# Mutating a minibinder against 4-diphosphocytidyl-2-C-methyl-D-erythritol kinase

The target is 4-diphosphocytidyl-2-C-methyl-D-erythritol kinase from Synergistota.

Target sequence: MPWQKPGHVFLGRPILTEVIVLEELLISPIKINVTLKVLFQRPDGYHEIISLFWKKKGIEGLTIQPRDSENIGDIIITEGMEISGENILVRTLKWARSKCSNIPPLQICLKKEYPTGSGVGAGSGNAAVLLCWLSDKYGLDIENGPVSRIGADVPFLAGNADLAIVRGLGEKVEPLTGTPDLKWLLVFPRWRSDTSAAYMEIDRSRKNNKTVHRYEVCREEILTIFEKLRSKEKIGLLHNDFLEALSKKHSEYRTAFDIAEKSGSLAWGLSGSGSAIFMMFSDGFSLNNAKQFLDREEWIIKTTELE

Starting binder: MYRFLRIRRSASFRELIRDIVEYIEELAKELGPDDGIWVVHIPHPSDDGDYEVNFDFDPDDDRR

Predicted structure:
């Protein structure tokens, strides 16, 4: 029988609006997979991808404070949405301390706003902020260390590029310049996507009908899409290998894509293995039109404009 | 580790963080941890203004 030590303190009513930040709030980035193809399964069981990654400023933030106490290690305090499984910041701290011994005990506060398992790499963005902060403050070498061990999206998110062709598991980054000036919506459905299960569905579907994506062809296709986005040309639904299986489970994806089209979105699709949907617009009128249609959809738990 | 602290949330966020850290200091005296990582989750506040703060301790895996 597990024993629990009672420890509750009555402090009165909650204070949701109080701002007590004396340290800078560090905004975490997110990534969007504008396109995504699964190339092949490696002998070690992992899958190679090719994707157009787009980094956006997110809505989550961290504060990081060194502490003087010698009796207690690091403290990570999260507020908001619950994190399933291990907090990526724990992995990040363990990795950083294995590389750099002069990091004092830290107090980290994180406001969690994105649903877990939504395909935008929010956790990897939180890790990236912490890594960059440690590099700046304590000289942690994040350029030559394999930060991809923390999370596949971390190399891109901790780097300087806003737009890149990304390969491997997510760690091989080819920067692009000339970021298009587009307006964005992200749509978060009430369901989550399990990345491992999503890959297993691809493997199962390819067992009897092997689809082989050629890297050079995919890369040229991405460059074509990038140029169309720069010229604000309508593209429509962007390719993501995870979409077919997911949309069979959730017919709501067709509804969202129909809304994107009828509202005048330039391009739309699935980010990562899901579940998040993105929509890109050339103007605010079309974006607002989409928001009005999306507001009627009860399966959507959150819609976010991106800056 | 199964630890939680029920808190009525009327204090400033800074005061709440202070109470959490002080509680960790008391737990550390009882448990004797030194280099592990404390992970604390503050849920969204309820309509009642009460909530439970859950504490988790990830011990150092350096084989001591």
């Amino acid at each position: 029988m597990p024993w629990q030590k009672p420890g509750h303190v009555f402090l009165g009513r909650p204070i949701l609006t109080e701002v007590i930040v004396l340290e800078e709030l560090l905004i975490s980035p997110i990534k969007i997979n504008v396109t995504l193809k699964v190339l092949f399964q490696r002998p070690d069981g992992y899958h190679e991808i090719i994707s157009l990654f787009w980094k956006k400023k997110g809505i989550e933030g961290l504060t990081i404070q060194p502490r003087d106490s010698e009796n207690i290690g690091d403290i990570i305090i999260t507020e908001g949405m619950e994190i399933s499984g291990e907090n990526i910041l724990v992995r990040t701290l363990k990795w950083a301390r294995s590389k750099c011994s002069n990091i004092p005990p830290l107090q980290i506060c994180l406001k969690k706003e994105y649903p877990t398992g939504s395909g935008v790499g929010a956790g990897s963005g939180n890790a990236a902020v912490l890594l960059c902060w440690l590099s700046d403050k304590y000289g942690l070498d994040i350029e030559n260390g394999p930060v991809s061990r923390i999370g596949a999206d971390v190399p891109f998110l901790a780097g300087n590029a806003d737009l890149a062709i990304v390969r491997g598991l997510g760690e091989k980054v080819e920067p692009l310049t000339g970021t298009p000036d587009l307006k964005w919506l992200l749509v978060f459905p009430r369901w989550r996507s399990d990345t491992s299960a999503a890959y297993m569905e691809i493997d199962r579907s390819r067992k009897n009908n092997k689809t082989v994506h050629r890297y050079e062809v995919c890369r040229e296709e991405i460059l074509t899409i990038f140029e169309k986005l720069r010229s604000k040309e309508k593209i429509g639904l962007l390719h993501n290998d995870f979409l077919e299986a997911l949309s069979k489970k959730h017919s709501e994806y067709r509804t969202a894509f129909d809304i994107a089209e009828k509202s005048g979105s330039l391009a739309w699709g699935l980010s990562g293995s899901g579940s998040a949907i993105f929509m890109m617009f050339s103007d605010g009128f079309s974006l607002n039109n989409a928001k009005q249609f999306l507001d009627r959809e009860e399966w959507i738990i959150k819609t976010t404009e991106l800056e | 580790m199964y630890r939680f602290l029920r808190i009525r949330r009327s204090a400033s966020f800074r005061e709440l963080i202070r109470d959490i850290v002080e509680y960790i200091e008391e737990l550390a005296k009882e448990l004797g941890p030194d280099d592990g990582i404390w992970v604390v989750h503050i849920p969204h506040p309820s309509d009642d203004g009460d909530y439970e703060v859950n504490f988790d301790f990830d011990p150092d895996d350096d084989r001591r």

Every structure and effect described here rests on a computed prediction of the interface, not on measurement.

## R3K/R9Q

Binder Arg3, in the first strand, and Arg9, in a loop, have no lasting target contacts. With both mutated, predicted binding is essentially unchanged. Lys3 only grazes target Met1 and Pro2, and Gln9 stays free, so both seem peripheral. The starting sequence remains the working design.

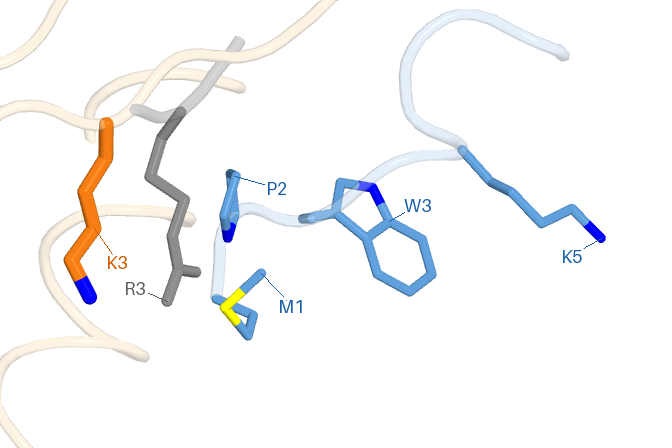
R3K near target Met1 and Pro2, with the old side chain gray, the new one orange and target residues blue. Each close-up shows one of several predicted models, with close polar atoms joined by dashes; only those that persist from model to model count as bonds in the text.

## R9L/R14Q

This variant replaces the binder's free Arg9 and its helical Arg14, which brushes target Leu22. Predicted binding stays about level, and the working design stands. Neither new residue engages the target, suggesting that the touch on Leu22 matters little.

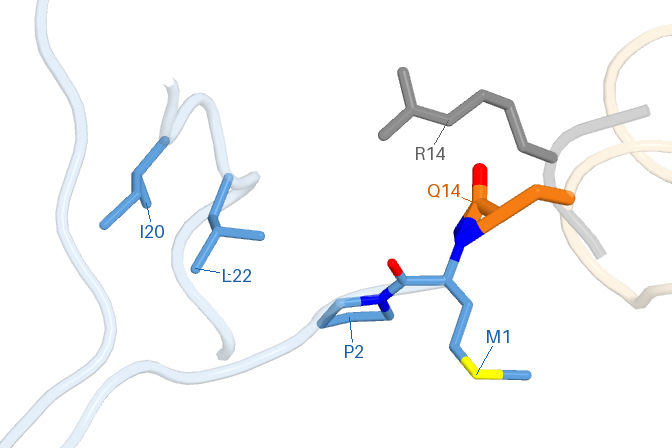
R14Q with target Ile20 and Leu22.

## E25H/G36N

Glu25 in the binder helix rests against target Ile72, while Gly36 in the second strand skims target Gly73 and Asp74. The pair is predicted to diminish binding. His25 still meets Ile72, and Asn36 forms a backbone hydrogen bond with Asp74. The binder shifts, but these contacts do not explain the loss.

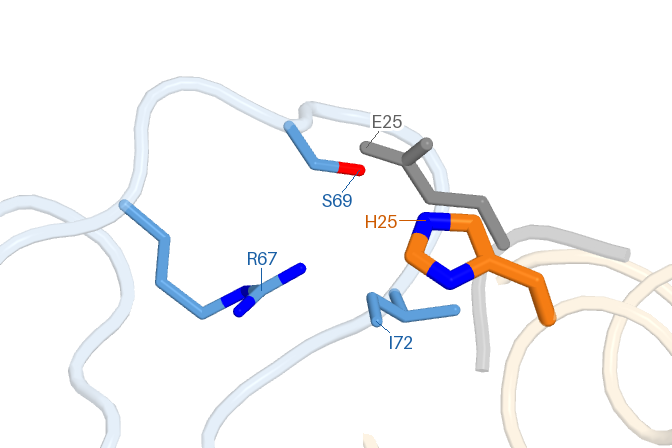
E25H with target Arg67, Ser69 and Ile72.

## R14Y/I42T

Binder Arg14 brushes target Leu22. Ile42, in the second strand, lies against target Ile77 and Glu79 and pairs its backbone with Thr78 and Gly80. Predicted binding is reduced. Tyr14 settles onto Leu22, while Thr42 keeps the backbone bonds but leaves Ile77. The smaller, polar threonine may cover this hydrophobic spot poorly, though neither mutation is tested alone.

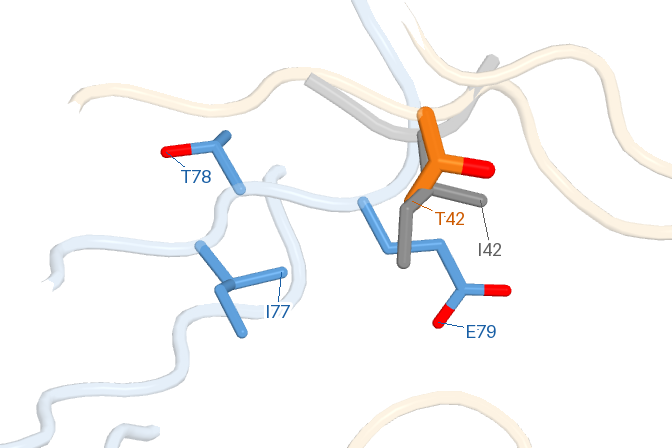
I42T with target Ile77, Thr78 and Glu79.

## D34R/S46D

Both positions lie in binder loops: Asp34 makes a backbone hydrogen bond with target Gly73, and Ser46 has no regular partner. The variant is predicted to boost binding and becomes the working design. Arg34 merely grazes target Asn71 and Asp46 stays free, but binder Trp38 gains a hydrogen bond to the backbone of target Ile72. The benefit may therefore be indirect, and either mutation could supply it.

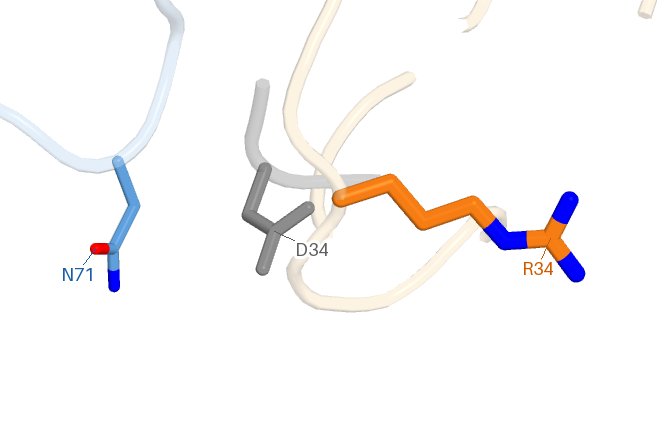
D34R beside target Asn71.

## R14F/F57A

Binder Arg14 now has no stable contact, and Phe57, in the third strand, lightly touches target Ile72. The result is a large predicted loss. Neither replacement engages the target, so contacts explain little. Removing a bulky aromatic ring might weaken the binder's own packing.

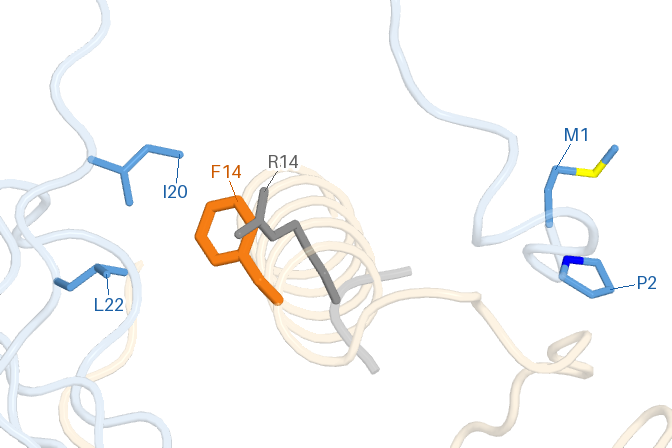
R14F with target Ile20 and Leu22.

## G36A/D58Q

Binder Gly36 now pairs its backbone with target Asp74. Asp58, in the third strand, forms a salt bridge with target Lys94 and sits near the like-charged Glu86. Predicted binding is sharply reduced. Ala36 keeps the backbone bond, whereas neutral Gln58 only brushes target Val90. Losing the charge pair may contribute, as may restricting a flexible glycine position.

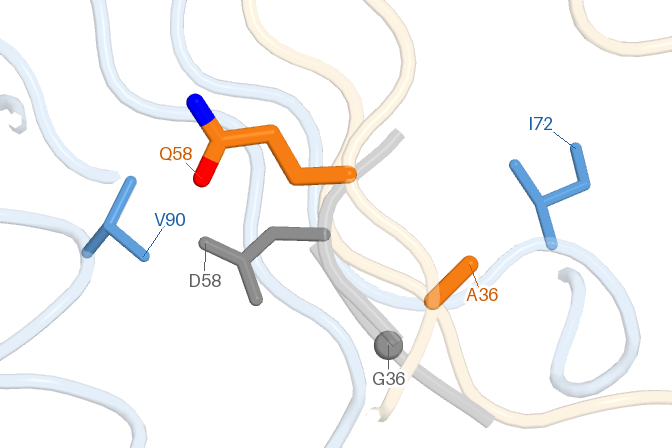
G36A/D58Q with target Ile72 and Val90, the old binder overlaid on the new pose.

## F13N/V39L

Phe13 in the binder helix leans on target Glu79, and Val39 in the second strand just reaches target Ile76 and Val90. This variant gives a predicted loss. Leu39 packs more fully against both partners, but Asn13 hardly meets Glu79, and binder Val40 loses one hydrogen bond to target Thr78. The missing aromatic surface may outweigh the added packing.

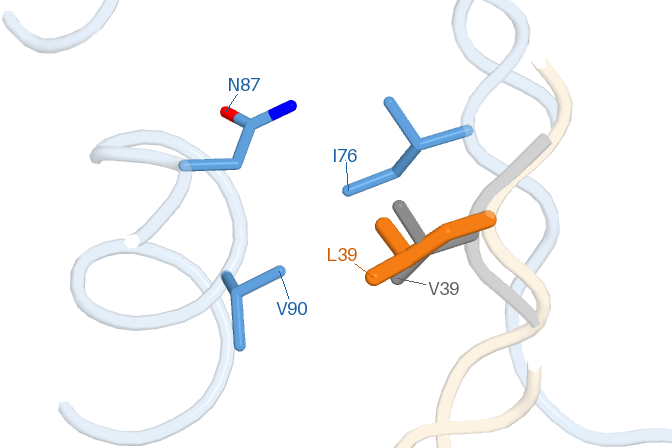
V39L with target Ile76, Asn87 and Val90.

## F13N/I17T

Two binder helix residues change: Phe13, against target Glu79, and Ile17, against target Ile77. Together the mutations are predicted to diminish binding greatly. Asn13 grazes Glu79, and Thr17 only skims target Ile77, Gln107 and Cys109. Two smaller, polar side chains on one face probably loosen the helix's hold.

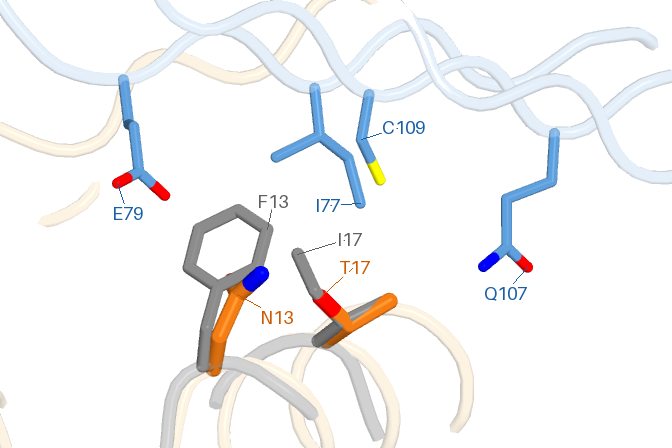
F13N/I17T with target Ile77 and Glu79, the old binder overlaid on the new pose.

## R14K/I37L

Binder Arg14 is free, while Ile37, in the second strand, nestles among target Asp74, Ile76, Val90, Leu93 and Lys94. A large predicted loss follows. Lys14 brushes target Leu22, and Leu37 no longer reaches Leu93 or Lys94. Shape is the likely cause: leucine is similarly hydrophobic but branches farther from the backbone, and may fit less well between the target's strand and helix.

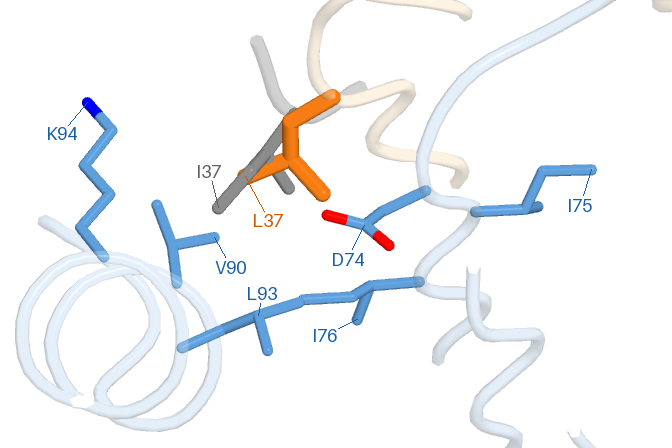
I37L with target Ile76, Val90, Leu93 and Lys94.

## I17T/W38I

Binder Ile17 contacts target Ile77. Trp38, in the second strand, covers target Ile72 and Ile75 and hydrogen-bonds to the backbones of Ile72, Asp74 and Ile76. Predicted binding is roughly unchanged, so the working design stays.

Ile38 retains the strand pairing and Ile72 packing, and Thr17 meets target Ile77 and Cys109. Binder Asp58 loses its salt bridge, but Glu25 gains one with target Arg67, and binder Ile20 and Val21 add packing. These gains may offset the losses. Evidently Thr17 can be tolerated, here with Phe13 present.

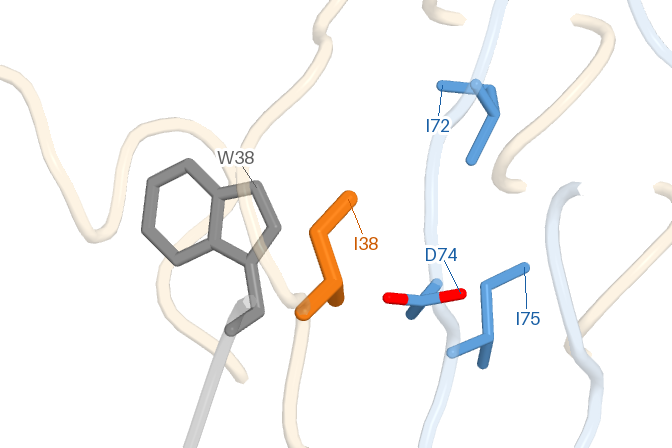
W38I with target Ile72, Asp74 and Ile75.

## I37A/R63S

Binder Ile37 bridges the target's strand and helix, while Arg63, in the tail, has no lasting contact. Predicted binding is reduced. Ser63 remains free, and Ala37 only grazes target Asp74, Ile76 and Val90. A methyl group is probably too small for this hydrophobic site.

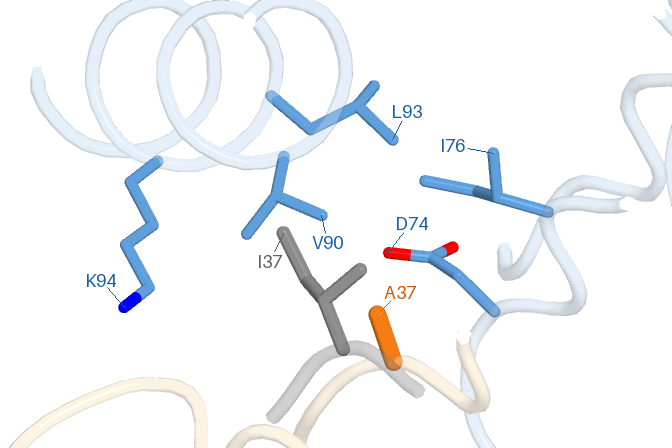
I37A with target Ile76, Val90, Leu93 and Lys94.

## P43L/R64Q

Pro43 ends the binder's second strand and skims target Gly80, and the terminal Arg64 is free. Predicted binding is improved, making this the working design. Leu43 lightly touches target Gly80 and Glu82, Gln64 finds no partner, and binder His44 leaves Gly80. These contacts do not account for the gain, although replacing proline might relax the strand.

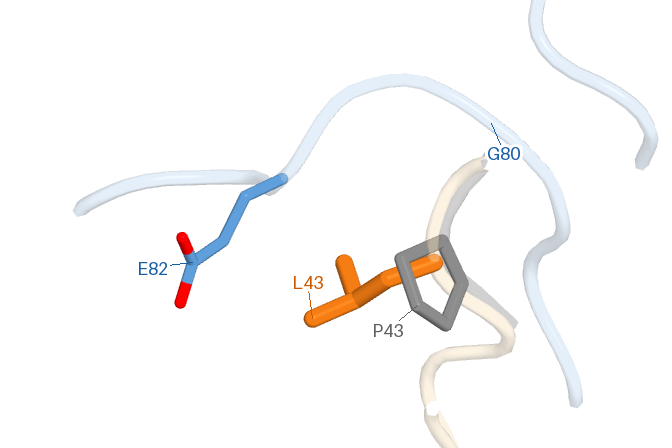
P43L with target Gly80 and Glu82, the old binder overlaid on the new pose.

## E22D/E30K

Glu22 and Glu30 sit in the binder helix without persistent target contacts. Mutating them brings a predicted loss. Their replacements also stay off the target, so the cause seems indirect, perhaps aspartate's lower helix propensity or the altered charge.

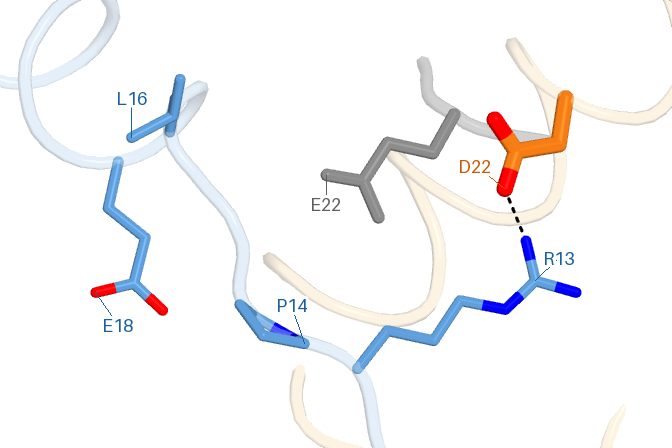
E22D with target Arg13, Pro14, Leu16 and Glu18.

## G36I/V40A

In the binder's second strand, Gly36 lightly touches target Ile72, Gly73 and Asp74. Val40 rests on target Ile77 and pairs its backbone with Ile76 and Thr78. Predicted binding is strongly reduced. Ile36 makes only glancing contacts, Ala40 keeps its pairing but loses Ile77, and binder Ile42 loses its bond to target Gly80. Lost hydrophobic cover and added bulk at the glycine position could both unsettle the strand.

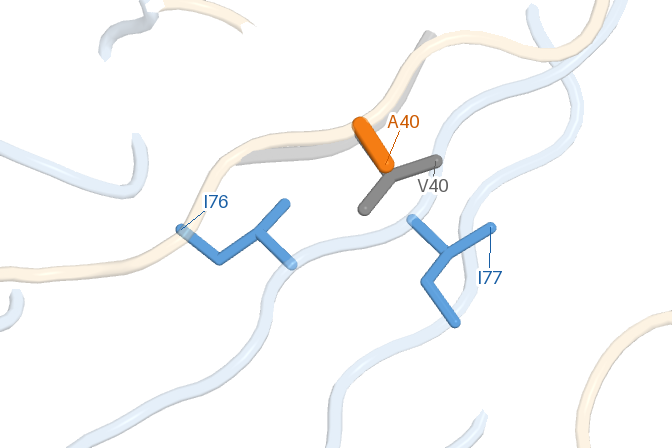
V40A with target Ile76 and Ile77.

## S10Y/V21R

Ser10 lies free in a binder loop, and helical Val21 sits against target Ile75. The variant is predicted to diminish binding. Tyr10 finds no partner, while Arg21 trades Ile75 for target Arg67, and binder Phe13 leaves target Glu79. Swapping a hydrophobic contact for adjacent positive charges probably displaces the helix.

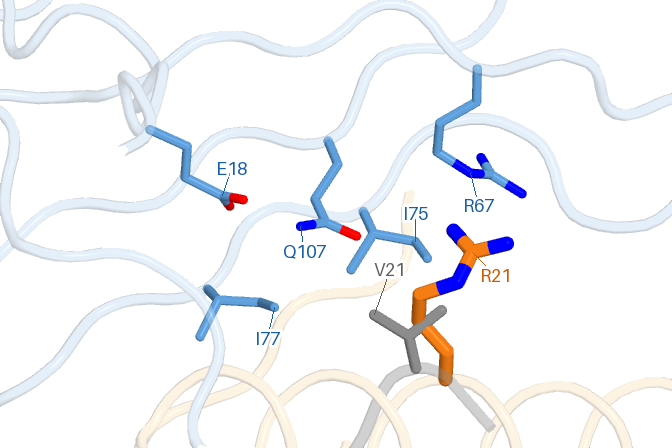
V21R with target Arg67 and Ile75.

## R6I/E15M

Neither Arg6, in the binder's first strand, nor Glu15, in its helix, holds a target contact. The outcome is a large predicted loss. Ile6 now meets target Val9, Met15 stays free, and binder Trp38 loses its packing against target Ile72. The binder shifts, but these changes hardly explain so large an effect.

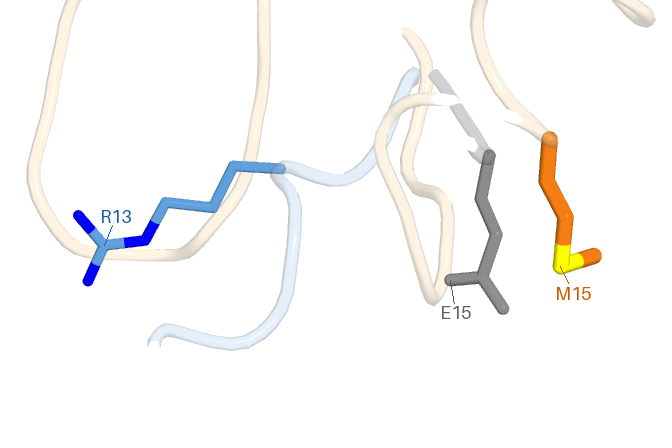
E15M with target Arg13.

## The final design

The best design carries D34R/P43L/S46D/R64Q. Its predicted binding is greatly improved over the start, and its interface is modelled with confidence.

Final binder: MYRFLRIRRSASFRELIRDIVEYIEELAKELGPRDGIWVVHILHPDDDGDYEVNFDFDPDDDRQ

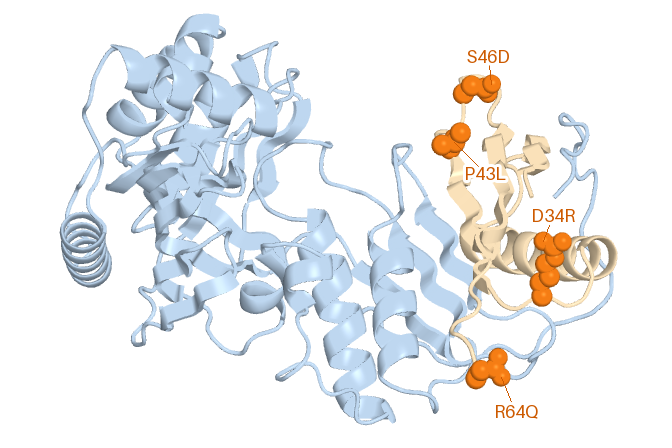
The final complex, with the target pale blue, the binder pale orange and mutated side chains as orange spheres.

## What this target wants

The predictions favor a binder strand whose residues 38, 40 and 42 pair backbones with target Asp74, Ile76, Thr78 and Gly80. They favor beta-branched hydrophobic side chains along it: Ile37 reaching target Val90, Leu93 and Lys94, and Val40 and Ile42 covering target Ile77. Position 38 appears more tolerant.

On the binder helix, the preferred pattern is aromatic Phe13 against target Glu79 and nonpolar Val21 against target Ile75, with some latitude at Ile17. Acidic Asp58 complements target Lys94, although that bridge seems replaceable.

The predicted gains come from paired mutations outside this core. The predictions argue against shrinking or reshaping positions 37, 40 and 42, placing positive charge beside target Arg67, or replacing binder Phe13, Gly36 or Phe57, though each warning rests on double mutants.